The target was an MmpS family membrane protein from Flavobacteriaceae.

Target sequence: MKKTIYLLVFSLSFCLISCSSDDDSASEPRNIKYEITGNYAGRLTVVYSDKGGNSQTINVNSLPWSESLTVDSDISAIALAAGNSGVDNPGAEGESITLKIYRNGEVVEESTATATDNGFIELGISYSFDL

Starting minibinder: SKEEEREEMIRDYVLLFKAIVKNLPEEDREELSEAFKEFKKDPKKNFEALFKKVKSLKKPKSRKILKQFADNFQKFLKSLQ

Here is the predicted structure of the unmutated complex.
């Protein structure tokens, strides 16, 4: 037995606009961890963004290395770079570093570099809170 | 030496800029392309030209991000005097 009842396919295209969550990422915690791992045995000069968006430069003589901080809400991006240009105590060709940025325990940026001849190595990564 | 350490720190700042530019929208990367290429060759000489180009970027979020890192480098360069 067939019913001829129409389903009212009156799809008013509702601009029920969802709450886009893109802007809400700025309200989430900004607990950041910078991390360098690998078998590079030489000295690394490391530059990283501090909680106020200023760059801090340090020497790192052994891996692993990490730094944890809570980034201020008005900061748009952070970055981490490490290297040795063959000046003081370089590592050896083939040795590597892996840079990571964690936000709230989750890896948000990661990259790896391998030292070239003379132990040269360089790598930088960045993370934008707003992009 | 102090001079070698300063040059190494300058290279580290260039690595930061490189990482930042890589993550920008394509339009901004293209707009910066030539100025950034020259900056990498001689950061101290070519920083002001890069900074001028950063200020002219159309997207406000990209300008804000790059200005943050450019201001840090400018403060660093002043500390070398």
């Amino acid at each position: 037995m067939k019913k001829t009842i129409y389903l009212l396919v009156f799809s008013l295209s509702f601009c029920l606009i969802s709450c886009s969550s893109d802007d809400d990422s700025a309200s989430e915690p900004r607990n950041i961890k910078y991390e360098i791992t690998g078998n590079y045995a030489g000295r690394l000069t490391v530059v990283y963004s501090d909680k106020g968006g200023n760059s801090q430069t340090i020497n790192v003589n052994s891996l692993p290395w990490s730094e944890s901080l809570t980034v201020d809400s008005d900061i748009s991006a952070i970055a981490l770079a490490a290297g040795n240009s063959g000046v003081d105590n370089p590592g050896a060709e083939g040795e590597s570093i892996t840079l990571k940025i964690y936000r709230n325990g989750e890896v948000v940026e990661e990259s790896t570099a391998t030292a070239t001849d003379n132990g040269f190595i360089e790598l930088g990564i960045s993370y934008s809170f707003d992009l | 030496s102090k001079e070698e350490e300063r040059e190494e720190m300058i290279r580290d700042y260039v690595l930061l800029f490189k990482a930042i530019v890589k993550n920008l929208p394509e339009e901004d990367r293209e707009e910066l392309s030539e100025a950034f290429k020259e900056f990498k060759k001689d950061p101290k000489k070519n920083f002001e030209a890069l900074f001028k180009k950063v200020k002219s970027l159309k997207k406000p979020k990209s300008r804000k991000i790059l200005k943050q890192f450019a201001d840090n480098f400018q403060k660093f360069l002043k500390s070398l005097q």

Nothing was measured in a lab: every structure and every effect described here is a computed prediction.

In trial 1, variant E8T+F69M was predicted to be strongly affinity-lowering. Glu8, on the binder's helix 1, had formed a salt bridge with the target's Arg43 and touched its Thr45 and Ser85. Phe69, on helix 4, had lain against the target's Ala77, Ile78 and Ala79. Neither replacement held a steady contact, and the binder shifted. Losing a charge pair and a flat hydrophobic contact together probably loosened both helices. The starting design remained the parent.

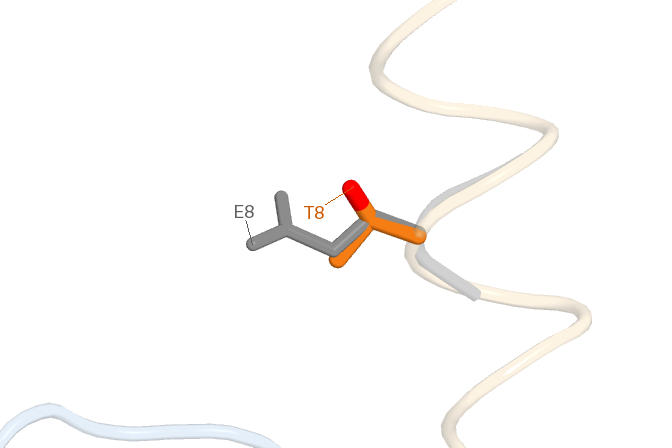
E8T with the old binder overlaid on the new pose, old side chain gray and new orange; target residues, blue in close-ups, are too distant to appear. These views use one predicted model apiece and draw its polar contacts as dashes; only those that persist from model to model count as bonds in the text.

In trial 2, the binder carrying E8N+K61A computationally bound about as well as the parent, which was kept. Asn8 gave up the contacts of Glu8, including the salt bridge. Ala61, on helix 4, lost the lysine's hydrogen bond to the backbone of the target's Asp130. Both interactions thus seemed dispensable here, which cast suspicion on F69M in trial 1.

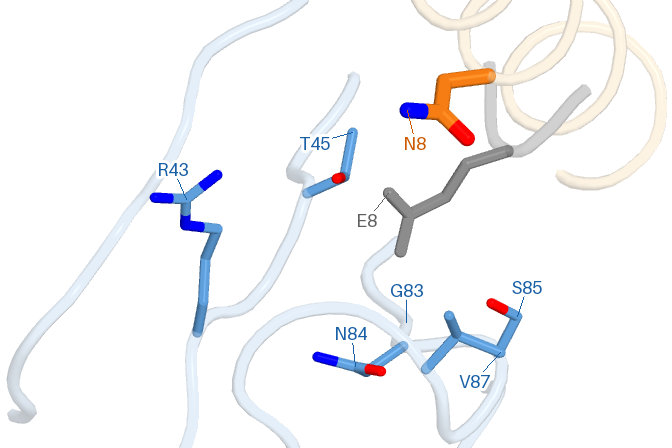
E8N beside the target's Arg43, Thr45 and Ser85.

In trial 3, modelling suggested that the binder gained affinity upon I20V+N23L, both on helix 1. Asn23 had hydrogen-bonded to the target's Ser126, whereas Leu23 rested along its Ser126, Tyr127 and Ser128. Val20 only grazed Ser126, where the isoleucine had packed. Covering more of this strand with a nonpolar side chain may have been worth more than hydrogen bonds that compete with water, though the changes were not tested separately. This variant became the parent.

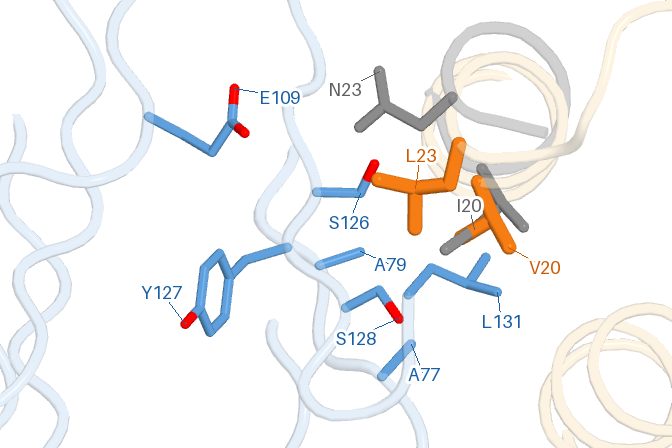
I20V and N23L with the target's Ala79, Ser126, Tyr127 and Ser128.

In trial 4, the E4D+E8K variant, modelled with the target, was seemingly a weaker binder and was dropped. Asp4, early in helix 1, lost the longer glutamate's contact with the target's Val87. Lys8 reached the target's Gly86 and Val87 but gave up the links to its Arg43, Thr45 and Ser85. A positive charge near Arg43 was plausibly less welcome than the neutral asparagine had been.

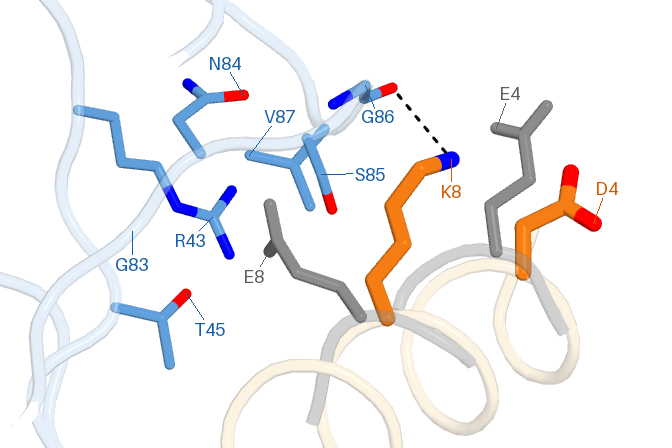
E4D and E8K near the target's Arg43, Ser85, Gly86 and Val87.

In trial 5, E8F+L24F sharply reduced predicted binding and was discarded. Phe8 leaned on the target's Thr57, having no way to reproduce the glutamate's polar contacts. Leu24, in the loop after helix 1, had just brushed the target's Leu131, and Phe24 found no lasting partner. Either bulky ring may have disturbed the fit, since helix 4 also lost contacts.

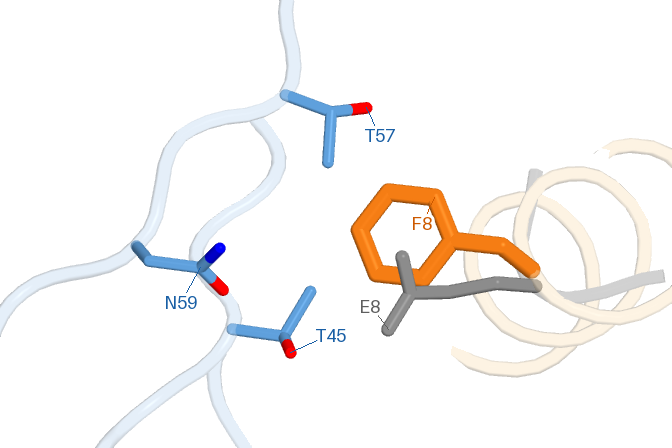
E8F near the target's Thr45, Thr57 and Asn59, with the old binder overlaid on the new pose.

In trial 6, swapping Q68D+N72S into helix 4 impaired predicted binding, so the parent stayed. Gln68 had hydrogen-bonded to the backbone of the target's Ala77, and Asn72 had engaged its Gly53, Asn54 and Ser55. Asp68 made only glancing contact, while Ser72 bonded just to the Ser55 backbone. Amides suit exposed backbone because they both donate and accept hydrogen bonds; the shorter replacements probably lacked the reach, and aspartate also lacks a donor.

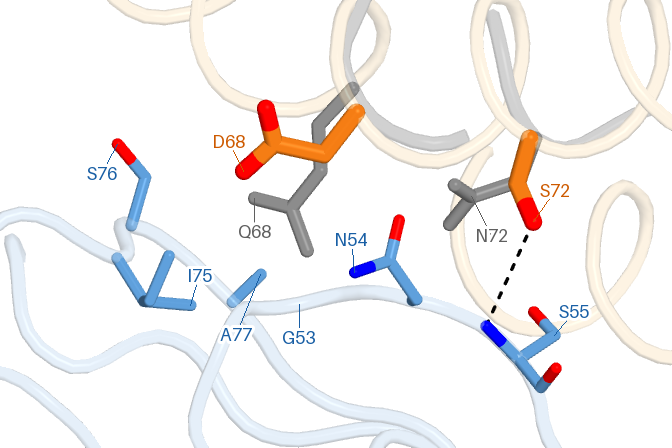
Q68D and N72S with the target's Gly53, Asn54, Ser55 and Ala77.

In trial 7, variant F69Y+N72G was predicted to be strongly affinity-lowering and was set aside. Tyr69 kept the phenylalanine's packing and added hydrogen bonds to the target's Ser49 and the backbone of its Ala77 to Ala79. Gly72 lost all the asparagine's contacts. Glycine also destabilizes helices, and burying a hydroxyl costs its hydration, so either change could have outweighed the new bonds.

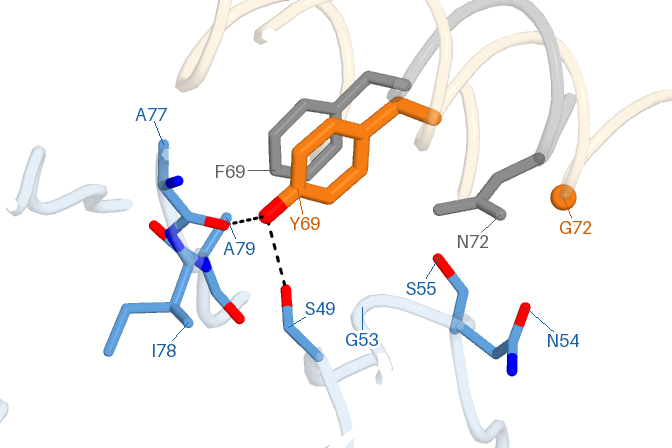
F69Y and N72G with the target's Ser49, Gly53 to Ser55 and Ala77 to Ala79.

In trial 8, the binder carrying E4Q+F69D computationally bound far less well than the parent and was not kept. Gln4 only skimmed the target's Val87, and Asp69 lost hold of its Ala77 to Ala79. A short, charged side chain is a poor cover for a nonpolar patch, making F69D the likelier cause.

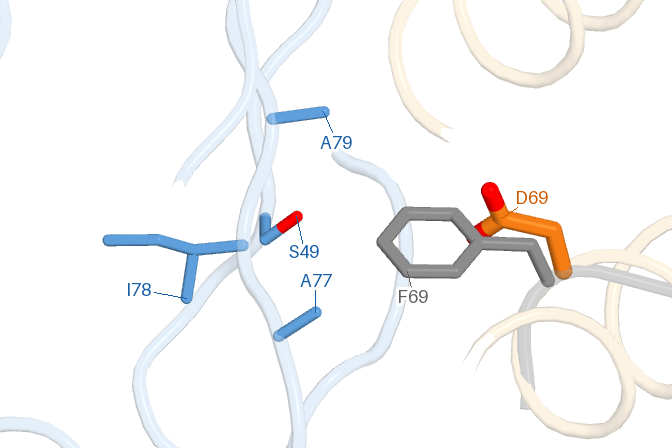
F69D beside the target's Ser49, Ala77, Ile78 and Ala79.

In trial 9, modelling suggested that the binder lost much of its affinity upon L15Y+N72H, and the parent stood. On helix 1, Tyr15 kept the leucine's contact with the target's Glu122 and added its Leu123. His72 still engaged the target's Gly53 and Asn54 but lost the hydrogen bond to Ser55. These modest differences did not explain so large a drop, although the binder's Leu16 losing the target's Ala81 hinted that the larger rings had unsettled the packing.

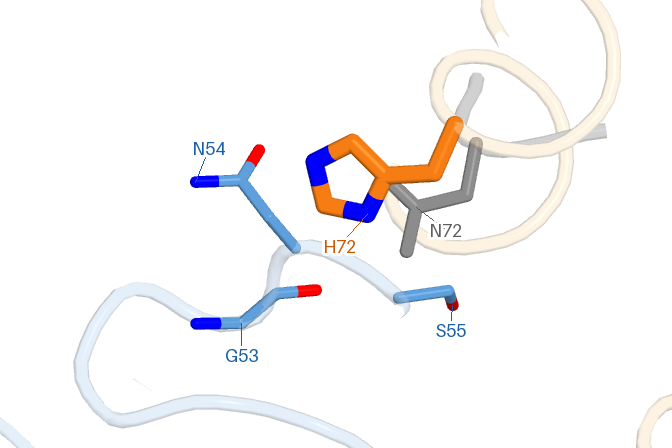
N72H with the target's Gly53, Asn54 and Ser55.

In trial 10, the modelled E4M+F69L variant was seemingly a much weaker binder and went no further. Met4 lay against the target's Val87 as the glutamate had. Leu69 left the target's Ala77 to Ala79 and merely grazed its Ser55. Hydrophobicity alone apparently could not replace the length and flat face of the ring.

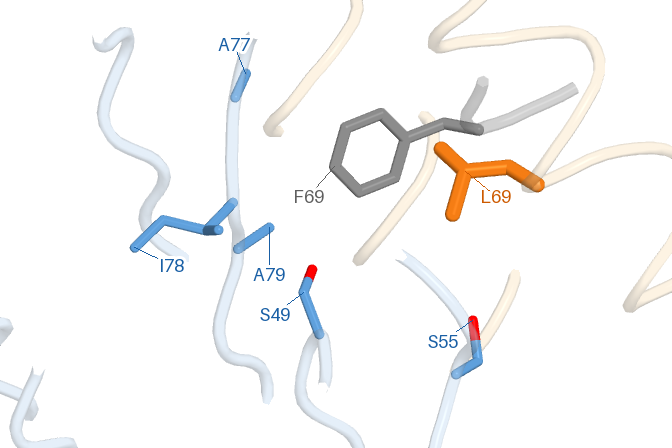
F69L with the target's Ser49, Ser55 and Ala77 to Ala79.

In trial 11, A19M+F69Y greatly reduced predicted binding and was discarded. Ala19, on helix 1, had sat against the target's Gly124 and Ile125. Met19 kept the backbone hydrogen bond to the target's Ser126 but traded Ile125 for Ala79. Tyr69 again bonded to the target's Ser49, yet lost its Ile78 and Ala79. The binder shifted and its Glu8 lost the salt bridge. Extra bulk in a close-fitting spot may have displaced helix 1, though tyrosine could also have contributed.

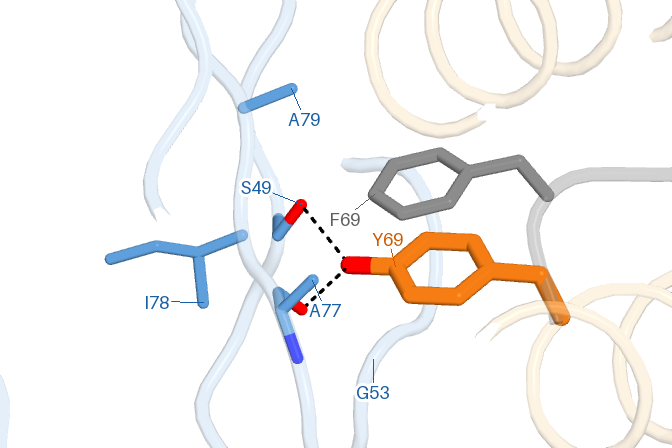
F69Y near the target's Ser49, Gly53 and Ala77 to Ala79.

In trial 12, introducing E8K+K61H severely impaired predicted binding, leaving the parent in place. Lys8 had no stable partner this time. His61 exchanged the lysine's backbone bond to the target's Asp130 and packing on its Leu131 for a bond to Ser128 and packing on Asp130. Repulsion from the target's Arg43 may again have mattered, but why the loss exceeded that in trial 4 was unclear.

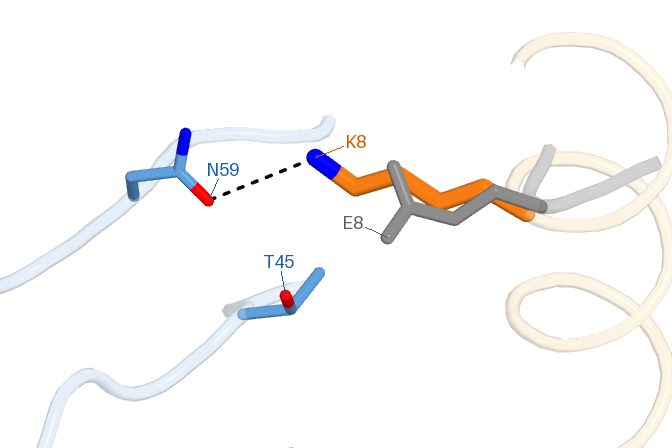
E8K near the target's Thr45 and Asn59, with the old binder overlaid on the new pose.

In trial 13, variant E5R+D12S was predicted to be affinity-enhancing. On helix 1, Glu5 had scarcely touched the target. Arg5 formed a salt bridge with the target's Asp88, hydrogen-bonded to its Asn59 and lay against its Arg43 despite their like charges. Ser12 sat lightly over the target's Thr45, Val47 and Ala81, where the aspartate had packed on Thr45. The gain could have come from the new charge pair, from removing a carboxylate over an uncharged surface, or both. This variant became the parent.

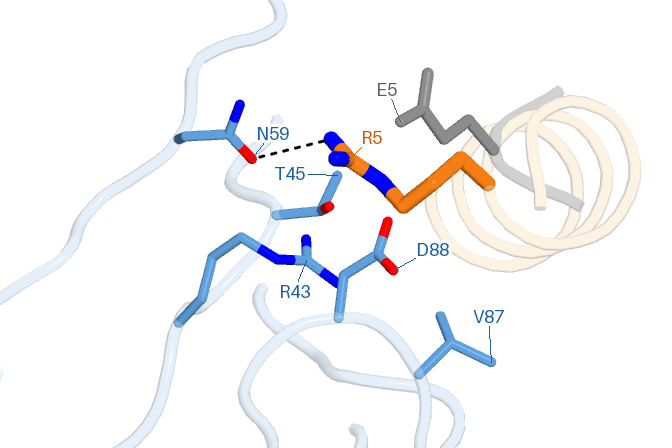
E5R with the target's Arg43, Asn59 and Asp88.

In trial 14, the binder carrying E4Q+R11Q computationally bound comparably to the parent and was not adopted. Gln4 preserved the contact with the target's Val87, and Gln11, on helix 1, lost only the arginine's faint touch on its Ser85. Neither charge seemed needed, supporting F69D as the cause of the loss in trial 8.

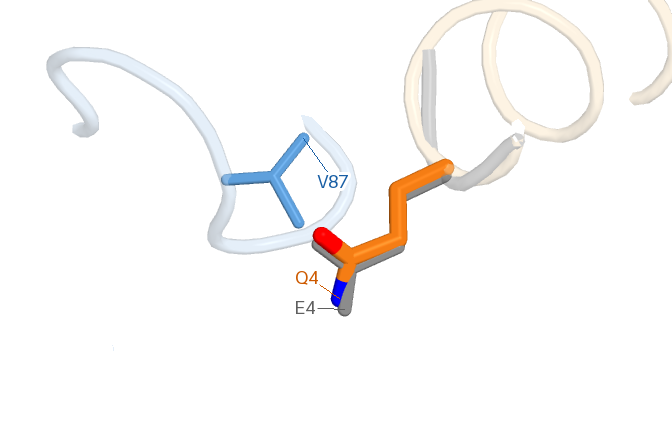
E4Q beside the target's Val87.

In trial 15, modelling suggested that the binder retained its affinity upon S1G+M9Q, and the parent was kept. Gly1, at the binder's N-terminus, remained marginally in touch with the target's Asp88. Gln9, on helix 1, rested on the target's Thr57 as the methionine had, suggesting that this contact did not require a hydrophobic residue.

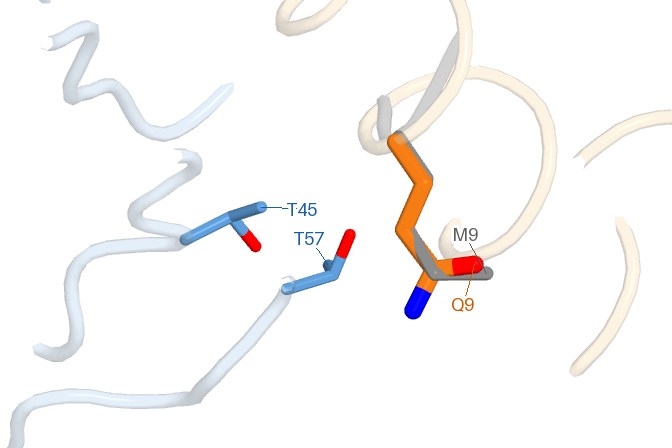
M9Q with the target's Thr45 and Thr57.

In trial 16, the modelled R5E+Q68F variant was seemingly a weaker binder and was dropped. Glu5 gave up the arginine's links to the target's Asp88 and Asn59. Phe68 touched the target's Gly53 but could not make the glutamine's hydrogen bonds to the Gly53 and Ala77 backbone. The binder's Glu8 also lost its salt bridge. With polar contacts gone from both helices, neither change could be singled out.

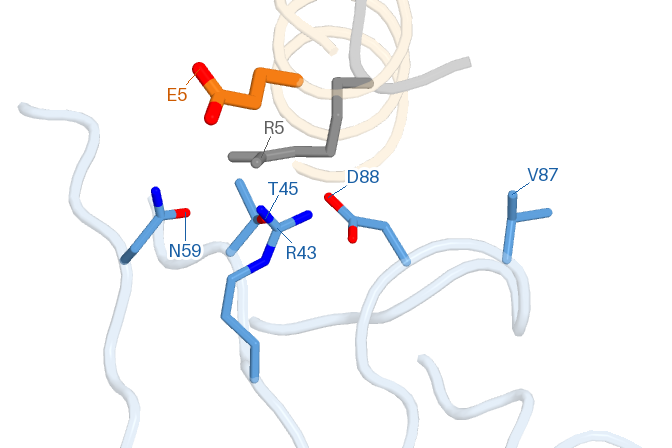
R5E near the target's Arg43, Asn59 and Asp88.

In trial 17, E8R+F69I sharply reduced predicted binding and was discarded. Arg8 paired with the target's Asp88, but brought a positive charge close to its Arg43 and abandoned its Thr45, Asn84 and Ser85. Ile69 made no steady contact, apparently unable, like leucine and methionine, to stand in for the ring.

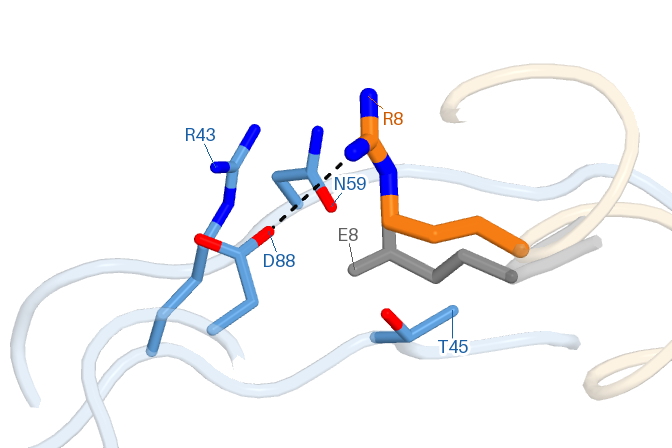
E8R near the target's Arg43 and Asp88, with the old binder overlaid on the new pose.

In trial 18, swapping in R5E+M9F left predicted binding essentially unaltered, so the parent stayed. Glu5 kept only a hydrogen bond to the target's Asn59, and the binder's Glu8 again lost its salt bridge. Phe9 spread from the target's Thr57 onto its Thr45, Ile58 and Asn59. Either this wider packing offset the loss of Arg5, or Arg5 had mattered less than Ser12 in trial 13.

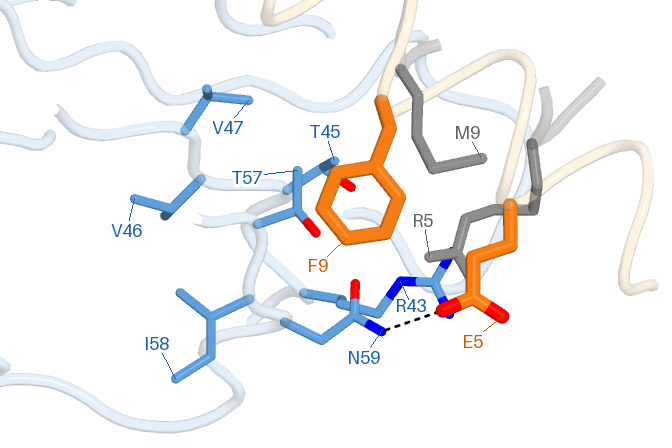
R5E and M9F with the target's Arg43, Thr45 and Thr57 to Asn59.

The best design was that of trial 13, carrying E5R+D12S+I20V+N23L. It was predicted to bind far better than the starting design, with a confidently modelled interface.

Final sequence: SKEERREEMIRSYVLLFKAVVKLLPEEDREELSEAFKEFKKDPKKNFEALFKKVKSLKKPKSRKILKQFADNFQKFLKSLQ

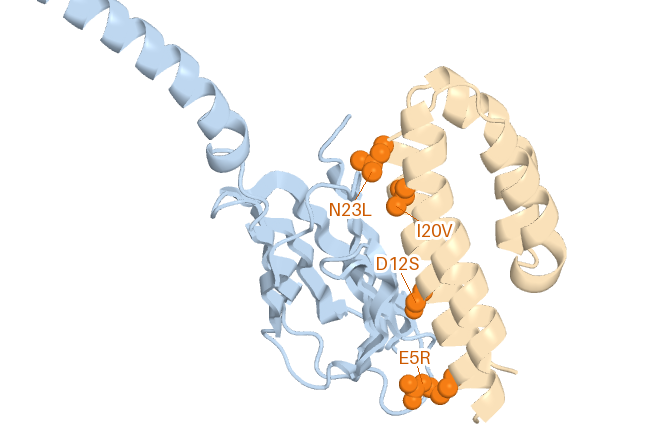
The final complex, target pale blue and binder pale orange, with side chains that differ from the start as orange spheres.

Overall, the predictions favored two helices laid across the target's strands, with a nonpolar center. The clearest preference was for the binder's Phe69 over the target's Ala77 to Ala79: every variant replacing it, even with tyrosine, fared far worse, although each carried a second change. Alongside it, the favored design placed Leu16 over the target's Val47 and Ala79 to Ala81, a small Ala19 against its Gly124 and Ile125, and Leu23, introduced with Val20, along its Ser126 to Ser128. Variants that included larger residues at binder positions 15, 19 or 24 did poorly.

Around that center, the predictions favored the amides Gln68 and Asn72 for hydrogen bonding to the target's Gly53, Ser55 and Ala77, and Arg5 near its Asp88 in combination with a small, neutral Ser12. Facing the target's Arg43, binder position 8 suited glutamate and tolerated asparagine, while variants with lysine, arginine, phenylalanine or threonine there lost predicted affinity. Binder positions 1, 4, 9, 11 and 61 each accepted at least one substitution and appeared the most forgiving.